# Side-chain chemistry at an antibody interface with acyl carrier protein

Acyl carrier protein presents a mixed chemical problem. The largely helical site considered here interleaves carboxylates with nonpolar and aromatic side chains, so an antibody must cover hydrophobic surface while accommodating charged groups that are costly to strip of water. All structures and binding effects described here were computed, and none was measured.

Target sequence: MSRHQEIFKLVEGLIKDHKGSEYEVTLDLDLRKDLEVDSVDLMEYIIYLEEAYQIDIPDKDIDAMATVGDMVDYVLKKTSK

Starting antibody Fv: VH: QVQLVQSGAEVKKPGSSVKVSCKASGGDLYNALISWVRQAPGQGLEWMGWIYAKRGRTNYAQKFQGRVIITADESSNTAYMELNSLKSEDTAVYYCAKREPPTPDEEIEFPGLPLKIWGQGTMVTVSS VL: DIVLTQTPLSLPVSLGDQASISCRSSQSLLSSSGNNNLHWYLQKPGQSPKLLIYKASNRASGVPDRFSGSGSGTDFTLKISRVEAEDLGVYFCSQKQIGRPATFGAGTKLELK

Computed backbone of the complex, before any changes:
């Protein structure tokens, strides 16, 4: 499994823990419009990602994330090996 | 070795405020999600909110929205919970607690990590 | 909010008895990874809660093997194979889902007959 796919699986898991196991998750899913995650909910995702991957995600970068794909790509970039 | 040490018991009058402190030792509070939970006498546990000081972010249970303020001070490694407009039903033991961070090695553990490290609790009594 | 319902609320025992405590969740706690986000705590008189079991079946460090947890989805059980005096107190189940408030069961008081 590619690193992109691994990170997507983690982000998918976070969303399903939030919205329910039957909730369909795609890379194009808009974090605010489609998922309706408010800023507090989004911060819980960010905290988990920062803890899990040992990375820093500044507020400006959080504000720039629109989709699940953006979030996955950001983590991939920050954890490149 | 991480320990959370809370301020001492307080007796308050209705309508006043209380501010409970939670100091971390043996670990860094600034980079941790710190939760506050209370327990009225003979009752169960009730989550109040959390703070993630690194990002200056808080989340409050709806029941306490507008009455609770959770803050943290990096230099003293201390979190604070302030509860305003106290009523007799706010008489409780107030706890701070933190979760254990996920282990990143093989498979990332999914969310829902338990609160593992608890402060000793602070009794707040609200009476006339 | 996710409601956790514990039964029984009081469990009188003799030392050496088996004990069994149930926790039922209003929603499934099974994650996409196959873990159940249900935890058990023991609170002894005058003490803060202490983690016993995490993710339904994993014993926390230092917890004796007479404690075991089981269950999946919505139905969970904590068992004590032989109750000792140090096991007396109130047992709580707890859950936390992303974006949802943490919630706790009302507790089960394990006490001597």
């Amino acid at each position: 499994m590619s690193r992109h796919q691994e990170i997507f699986k983690l982000v998918e898991g976070l969303i399903k823990d939030h919205k329910g196991s039957e909730y369909e998750v795609t890379l194009d899913l808009d974090l605010r419009k489609d998922l309706e995650v408010d800023s507090v909910d989004l911060m819980e995702y960010i905290i988990y990602l920062e803890e899990a991957y040992q990375i820093d995600i500044p507020d400006k970068d959080i504000d720039a994330m629109a989709t699940v794909g953006d979030m996955v790509d950001y983590v991939l970039k920050k954890t490149s090996k | 070795q991480v320990q959370l040490v809370q301020s001492g018991a307080e007796v308050k009058k209705p309508g006043s405020s209380v501010k409970v402190s939670c100091k971390a030792s043996g670990g860094d509070l600034y980079n941790a999600l710190i939760s506050w939970v209370r327990q009225a006498p003979g009752q169960g546990l009730e989550w109040m909110g959390w703070i993630y000081a690194k990002r200056g972010r808080t989340n409050y249970a709806q029941k306490f929205q507008g009455r609770v303020i959770i803050t943290a001070d990096e230099s003293s490694n201390t979190a604070y919970m302030e509860l305003n407009s106290l009523k007799s039903e706010d008489t409780a033991v107030y706890y701070c607690a933190k979760r254990e961070p996920p282990t990143p090695d093989e498979e990332i553990e999914f969310p829902g990590l338990p609160l593992k490290i608890w402060g000793q609790g602070t009794m707040v009594t609200v009476s006339s | 909010d996710i409601v956790l319902t514990q039964t029984p609320l009081s469990l009188p025992v003799s030392l050496g008895d088996q004990a069994s405590i149930s926790c039922r969740s209003s929603q499934s706690l099974l994650s996409s990874s196959g873990n159940n986000n249900l935890h058990w705590y023991l609170q002894k008189p005058g003490q803060s809660p202490k983690l016993l079991i995490y993710k339904a079946s994993n014993r926390a460090s230092g917890v004796p093997d007479r404690f075991s947890g089981s269950g999946s989805g919505t139905d969970f059980t904590l068992k004590i194979s032989r109750v000792e005096a140090e096991d007396l107190g109130v047992y709580f189940c707890s859950q936390k889902q992303i974006g949802r408030p943490a919630t706790f069961g009302a507790g089960t008081k394990l006490e001597l007959k």

Residues are numbered sequentially along each chain rather than by an antibody convention, and binder residues are marked VH or VL. Each design was made from, and compared with, the best one up to that point, termed the working design.

In the starting complex, CDR-H2 lay against target V40, M43, E44 and I47 and reached target E50 and D56. CDR-H3 extended from target E51 and A52 across Y48 to G13 and D17. CDR-L3 met target L14, H18, E44 and Y45.

## CDR-H2 and the CDR3 loops

In the VH K54Y/R55D variant, predicted recognition of the target was poorer than in the starting design, which was retained. VH K54 had formed salt bridges with target E50 and D56. VH R55 had paired with target E50, packed against M43 and hydrogen-bonded to the I57 backbone. The variant could not be placed on the target with confidence, so its contacts are unknown. Removing both positive charges and adding a carboxylate beside an acidic patch was a plausible cause, although the substitutions were not separated.

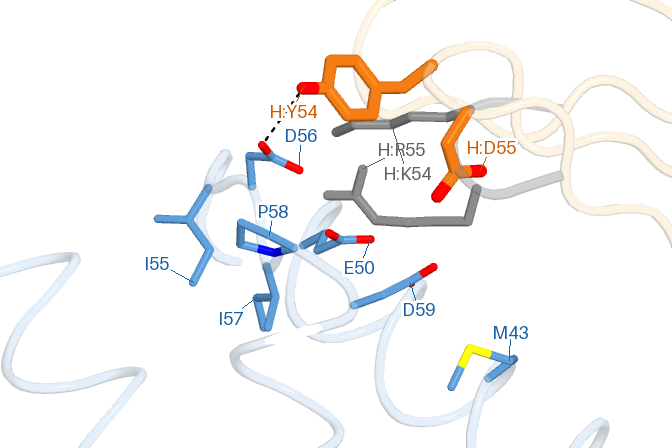
VH K54Y/R55D near target M43, E50, D56 and I57, with old side chains in gray, new ones in orange and target residues in blue. Dashes in these pictures mark polar contacts in a single prediction; the text goes by what most predictions agree on, which may be fewer bonds.

When VH R57V/P104I was introduced, predicted affinity rose, and this became the working design. In CDR-H2, VH V57 kept the arginine's contact with target M43 using a small, uncharged side chain. In CDR-H3, VH P104 had only grazed target A52, whereas isoleucine packed against both A52 and Y53. Elsewhere, VL I98 gained packing and a backbone hydrogen bond with target D17, and VH L33 lost contact with target I47. A better match of nonpolar surfaces may have helped, but neither substitution could be credited alone.

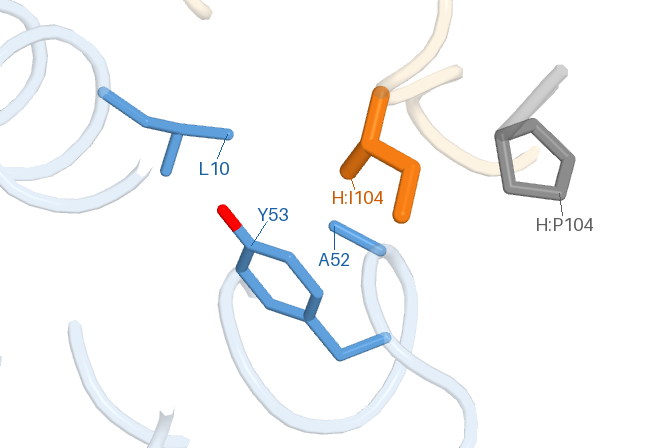
VH P104I beside target L10, A52 and Y53.

With VL G99K, computed binding went down sharply, and the substitution was discarded. This CDR-L3 glycine had made a backbone hydrogen bond to target E44. Lysine kept that bond, packed against target H18 and D41, and formed a salt bridge with D41. Meanwhile, VH N59 shifted from target V40 to E44, and VH F110 from target G13 to L14 and Y48. The added contacts did not explain the loss. Glycine permits backbone conformations that are strained for other residues, and the loop may have depended on that freedom.

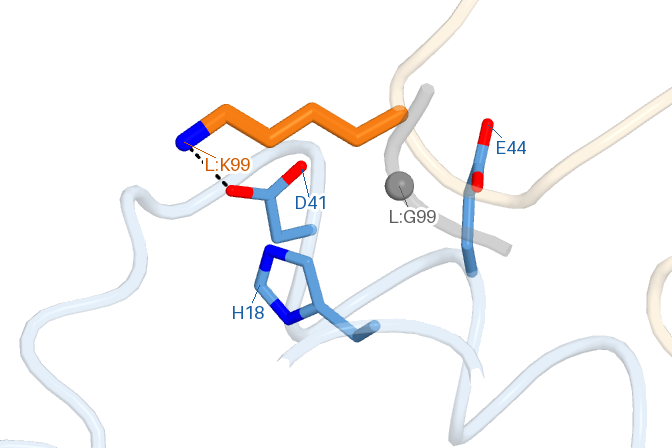
VL G99K with target H18, D41 and E44.

## CDR-H3 along the target helices

VH P101Q was predicted to preserve the affinity of the working design and was not carried forward. Proline had made only marginal contact with target E51, while glutamine hydrogen-bonded to its backbone. Such a bond replaces bonds to water, which may explain why it brought no clear benefit.

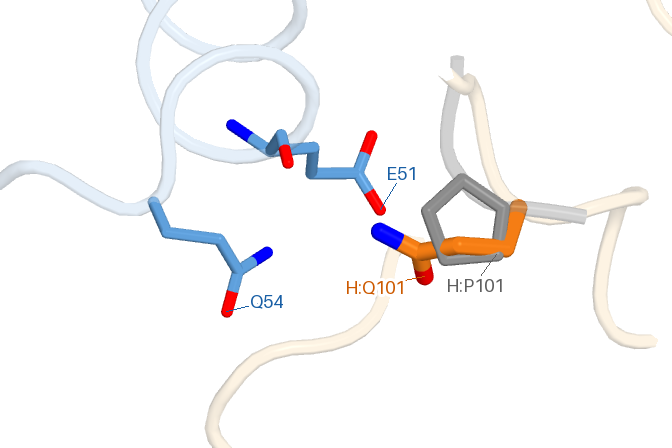
VH P101Q near target E51 and Q54.

According to the structural model, VH F110Y left binding essentially unaffected, and phenylalanine was kept. Its ring had rested on target G13, whereas tyrosine only brushed target L10 and L14. VL Q97 lost packing against target D17, and VL I98 lost its backbone hydrogen bond to that residue. The added hydroxyl found no evident partner, and the small rearrangements appeared to be tolerated.

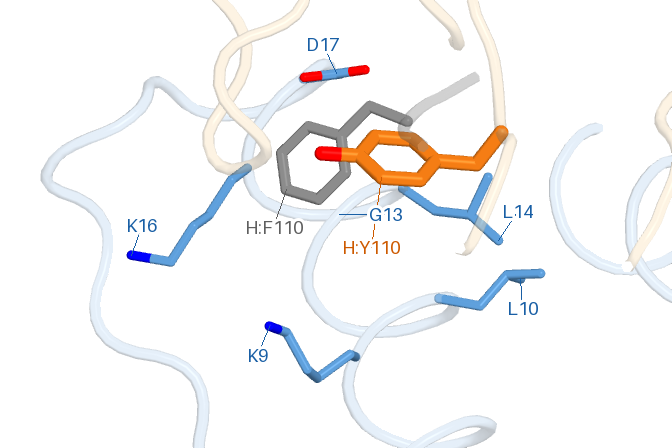
VH F110Y among target K9, L10, G13, L14, K16 and D17.

## CDR-H2 and the light-chain contacts around target D17

In the VH R55K variant, modelled recognition improved, making it the new working design. In the preceding complex, arginine had formed salt bridges with target E50 and D59 and a hydrogen bond to the I57 backbone. Lysine kept the E50 and I57 interactions, exchanged D59 for D56, and packed against target M43. VH I104 also reached target L10. Since the charge was unchanged, the gain probably reflected fit, with the compact ammonium group suiting this cluster of oxygens better than the broad guanidinium.

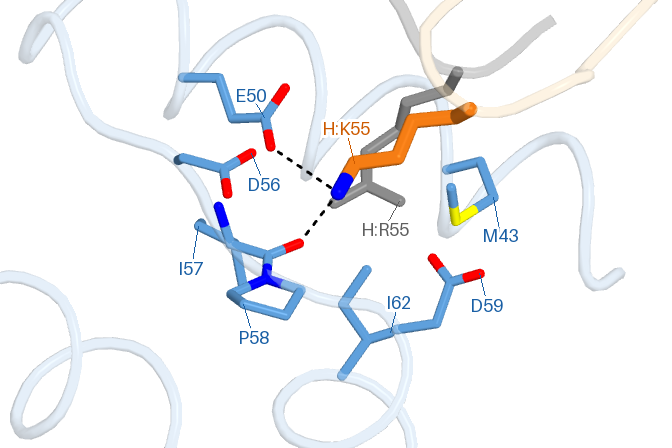
VH R55K with target M43, E50, D56, I57 and D59.

On introduction of VH V57Q together with VL Q97Y, predicted affinity held, and neither was adopted. VH Q57 packed against target M43, as valine and arginine had, suggesting that this contact accepted varied side chains. In CDR-L3, VL Y97 packed against target D17, which glutamine had scarcely reached. However, VH I104 and F110 lost contact with target L10 and G13, respectively. Gains and losses may have cancelled.

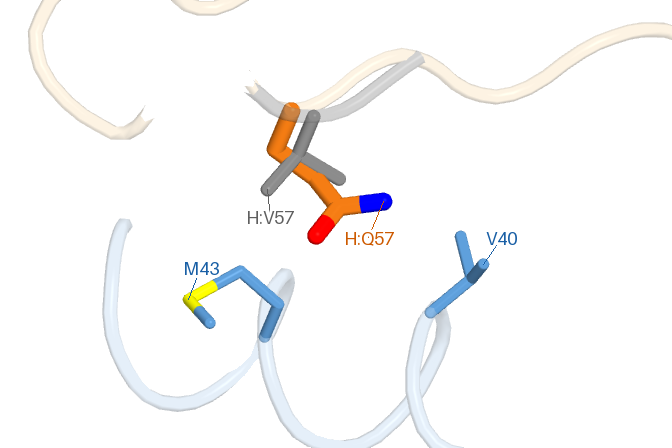
VH V57Q beside target V40 and M43.

Computed binding went down with the combination of VH Y52L and VL N37Y, so the working design stood. VH Y52 had both packed against target I47 and hydrogen-bonded to E50, and leucine retained only the packing. In CDR-L1, VL N37 had lain at the fringe of target D17, and tyrosine made no persistent contact. VL S32 gained a hydrogen bond to target D17, while VH F110 left target G13. Loss of the VH Y52 ring and hydroxyl may have mattered, but so may the added bulk in VL.

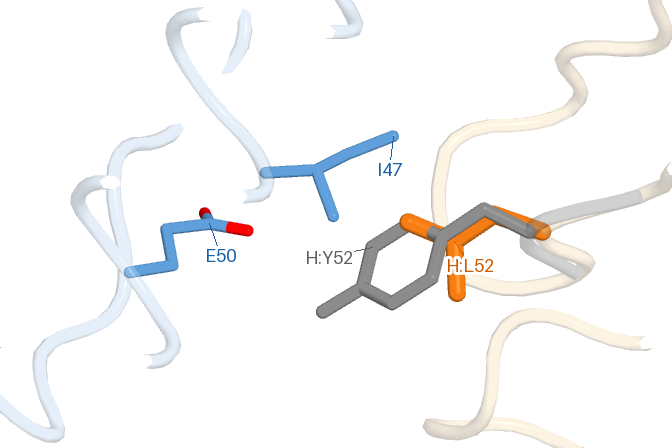
VH Y52L with target I47 and E50.

VL Q97R was predicted to enhance affinity and was carried forward. Where glutamine had been almost out of contact, arginine packed against target D17 and hydrogen-bonded to the backbones of D17 and H18. These residues end a helix, where exposed carbonyls favor a positively charged donor. This probably outweighed the contacts lost by VH I104 with target L10 and by VH I108 with target E6 and L10. Tyrosine at the same position had supplied packing without these bonds.

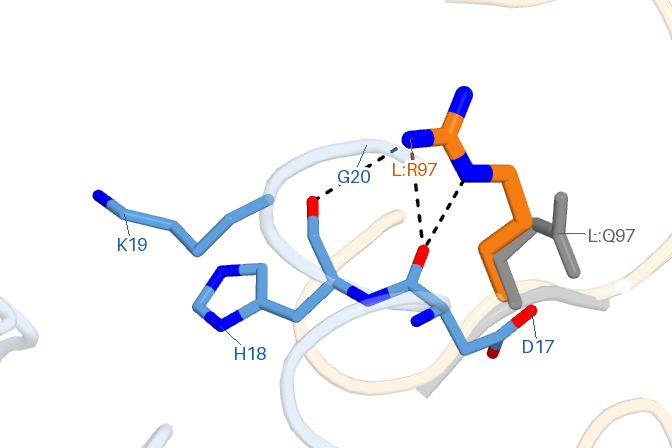
VL Q97R beside target D17, H18, K19 and G20.

In the structural model, VH K54R/T58D had little effect on binding, and the pair was set aside. VH R54 reproduced the lysine's salt bridges with target E50 and D56, suggesting that either basic residue could serve. VH D58, like threonine, remained peripheral to target V40. Nearby, VH K55 gained packing against target E50, while VH Y52 lost its hydrogen bond to that residue without an evident net cost.

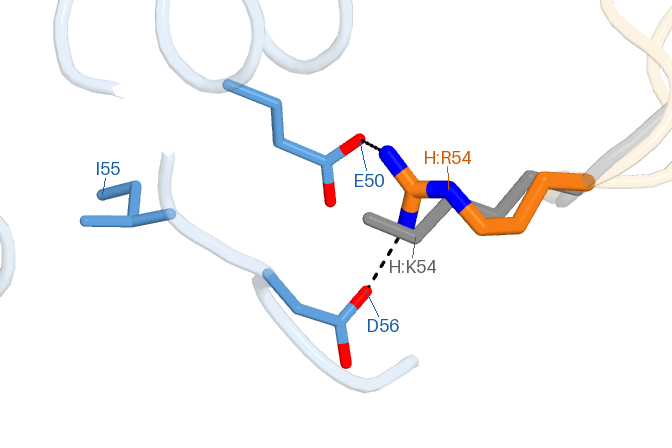
VH K54R with target E50, I55 and D56.

## The surface around target Y48 and its acidic borders

In the VH P111F variant, predicted recognition was about equal to that of the working design, and proline was retained. Proline already packed against target L14, D17 and Y48. Phenylalanine extended this footprint to target L10 and G13 and added a backbone hydrogen bond to Y48, but VL I98 lost contact with target H18. The larger surface may have been offset by giving up proline's restraint on the loop.

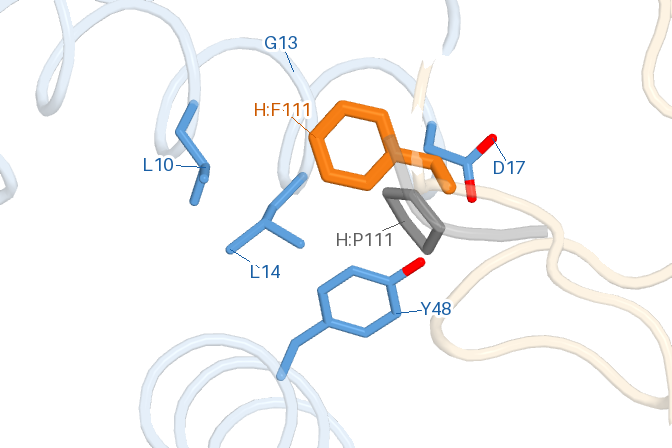
VH P111F among target L10, G13, L14, D17 and Y48.

When VH P102G was combined with VL R97G, modelled affinity fell, and both were discarded. VH P102 had packed against target Y48, E51 and A52, whereas glycine barely reached the latter pair. VL G97 lost the arginine's interactions with target D17 and H18 and only skimmed E44. VL I98 also lost packing against target D17. New contacts from VH L33 to target I47 and VH K55 to target D59 apparently did not compensate. Both glycines removed contact surface and probably loosened their loops, leaving their separate shares unresolved.

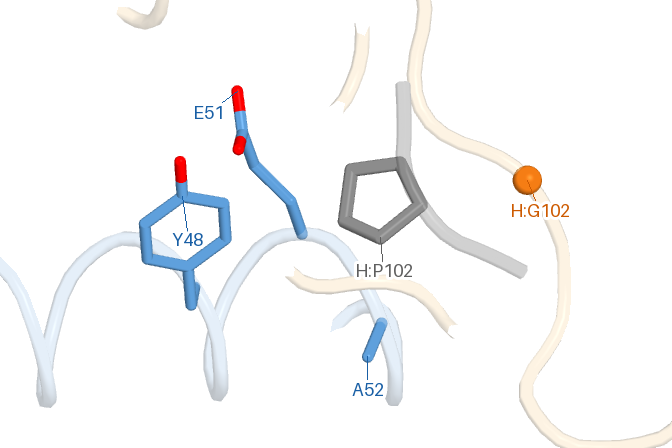
VH P102G beside target Y48, E51 and A52.

With VH K55Y/R99I, computed binding dropped steeply, and the working design was unchanged. VH Y55 packed broadly against target M43, I46, I47, E50 and I62 and hydrogen-bonded to E50 and the I57 backbone, but the lysine's salt bridges with E50 and D56 were gone. In CDR-H3, VH R99 had paired with target E51, and isoleucine found no stable contact. Among other shifts, VH P111 lost target L14 and D17. The result suggested that extra packing could not replace charge pairing here, although it did not show which substitution cost more.

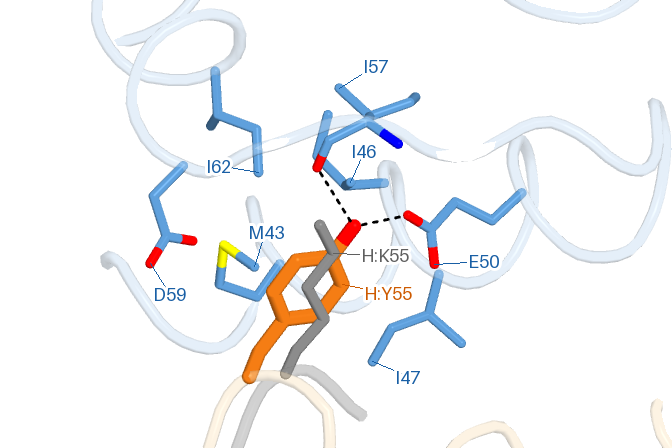
VH K55Y among target M43, I46, I47, E50, I57, D59 and I62.

VH P102A/E109P was predicted to strengthen binding and became the working design. VH A102 lost contact with target A52 but kept packing against Y48 and E51. It also formed a backbone hydrogen bond to target E51, consistent with alanine having the amide hydrogen that proline lacks. VH P109 made no lasting contact, giving up the glutamate's backbone hydrogen bond to target Y48. VH R99 and F110 gained packing against target Y48 and A52, respectively, while hydrogen bonds from VH Y52 to target E50 and VL R100 to target H18 disappeared. Removing a negative charge near an acidic target and reshaping the loop may both have contributed, but the substitutions were tested only together.

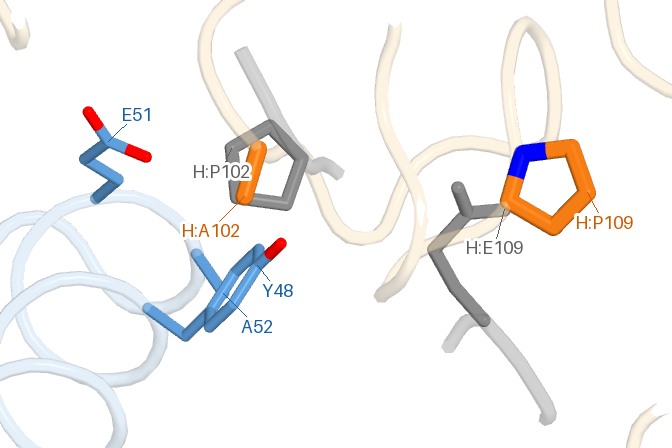
VH P102A/E109P near target Y48, E51 and A52.

According to the model, VH I104T left binding largely as it was, and isoleucine was kept. Threonine, also β-branched, maintained the packing against target A52 and Y53. VH A102 gained contact with target A52, while VH K55 lost packing against target E50 and VL R97 lost its hydrogen bond to the target D17 backbone. A large hydrophobic side chain therefore seemed unnecessary at this position.

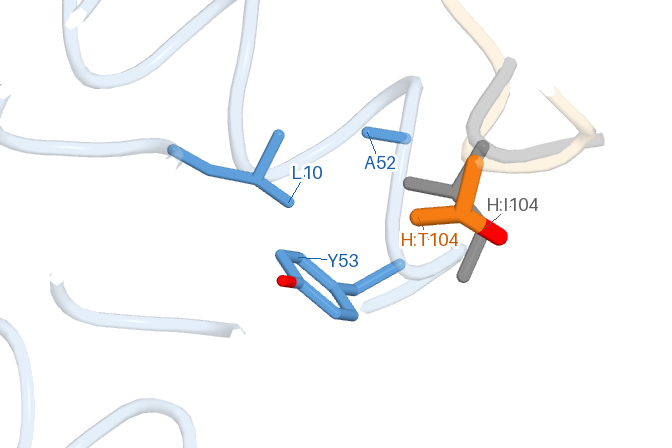
VH I104T beside target L10, A52 and Y53.

In the VL I98E variant, predicted recognition was poorer than in the working design, and isoleucine was retained. It had packed against target L14, D17, H18, E44, Y45 and Y48. Glutamate kept the backbone hydrogen bond to target D17 and added a hydrogen bond to Y48, but lost packing against L14, E44 and Y45. Its carboxylate lay close to those of target D17 and E44, and neighboring VL G99 lost its backbone bond to E44. Charge repulsion and reduced nonpolar burial were the likely causes.

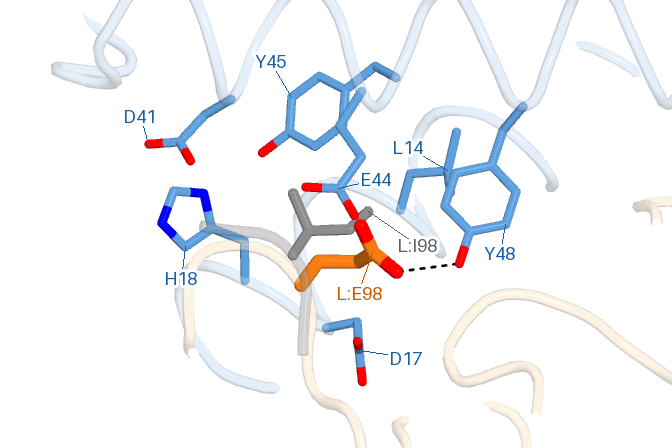
VL I98E among target L14, D17, H18, D41, E44, Y45 and Y48.

## The interface as a whole

The best design overall carried VH R55K/R57V/P102A/P104I/E109P and VL Q97R. Its predicted binding was far better than that of the starting design, and its interface was modelled with confidence.

Final Fv sequence: VH: QVQLVQSGAEVKKPGSSVKVSCKASGGDLYNALISWVRQAPGQGLEWMGWIYAKKGVTNYAQKFQGRVIITADESSNTAYMELNSLKSEDTAVYYCAKREPATIDEEIPFPGLPLKIWGQGTMVTVSS VL: DIVLTQTPLSLPVSLGDQASISCRSSQSLLSSSGNNNLHWYLQKPGQSPKLLIYKASNRASGVPDRFSGSGSGTDFTLKISRVEAEDLGVYFCSQKRIGRPATFGAGTKLELK

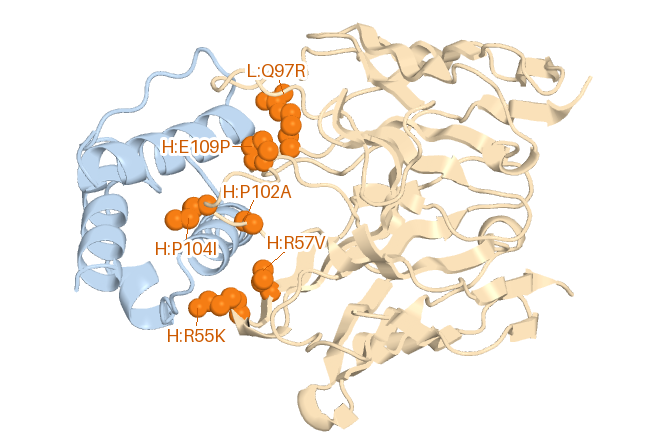
The whole final complex, with the target in pale blue, the binder in pale orange and side chains that differ from the start as orange spheres.

The predictions favored positive charge facing the target's carboxylates. Lysine or arginine at VH 54, and preferably lysine at VH 55, served target E50 and D56. VH R99 paired with target E51, and VL K96, which was never varied, with target E44. Arginine was favored at VL 97, against the backbone at target D17.

Between these charges, the models favored nonpolar packing. VL I98 lay among target L14, Y45 and Y48, with VH F110 and P111 covering adjacent surface, and VH W50 and Y52 covered target I47. Alanine at VH 102 was favored together with proline at VH 109. Requirements appeared looser at VH 57 and 104, where valine or glutamine and isoleucine or threonine, respectively, were accommodated.

The predictions argued against an acidic residue at VL 98, replacing VL G99 with lysine, and paired changes that stripped basic residues from the acidic patch, put glycines at VH 102 and VL 97, or combined VH Y52L with VL N37Y. Additional contacts alone were a poor guide, and the favored designs appeared to be those that preserved charge pairing while fitting the shape of the site.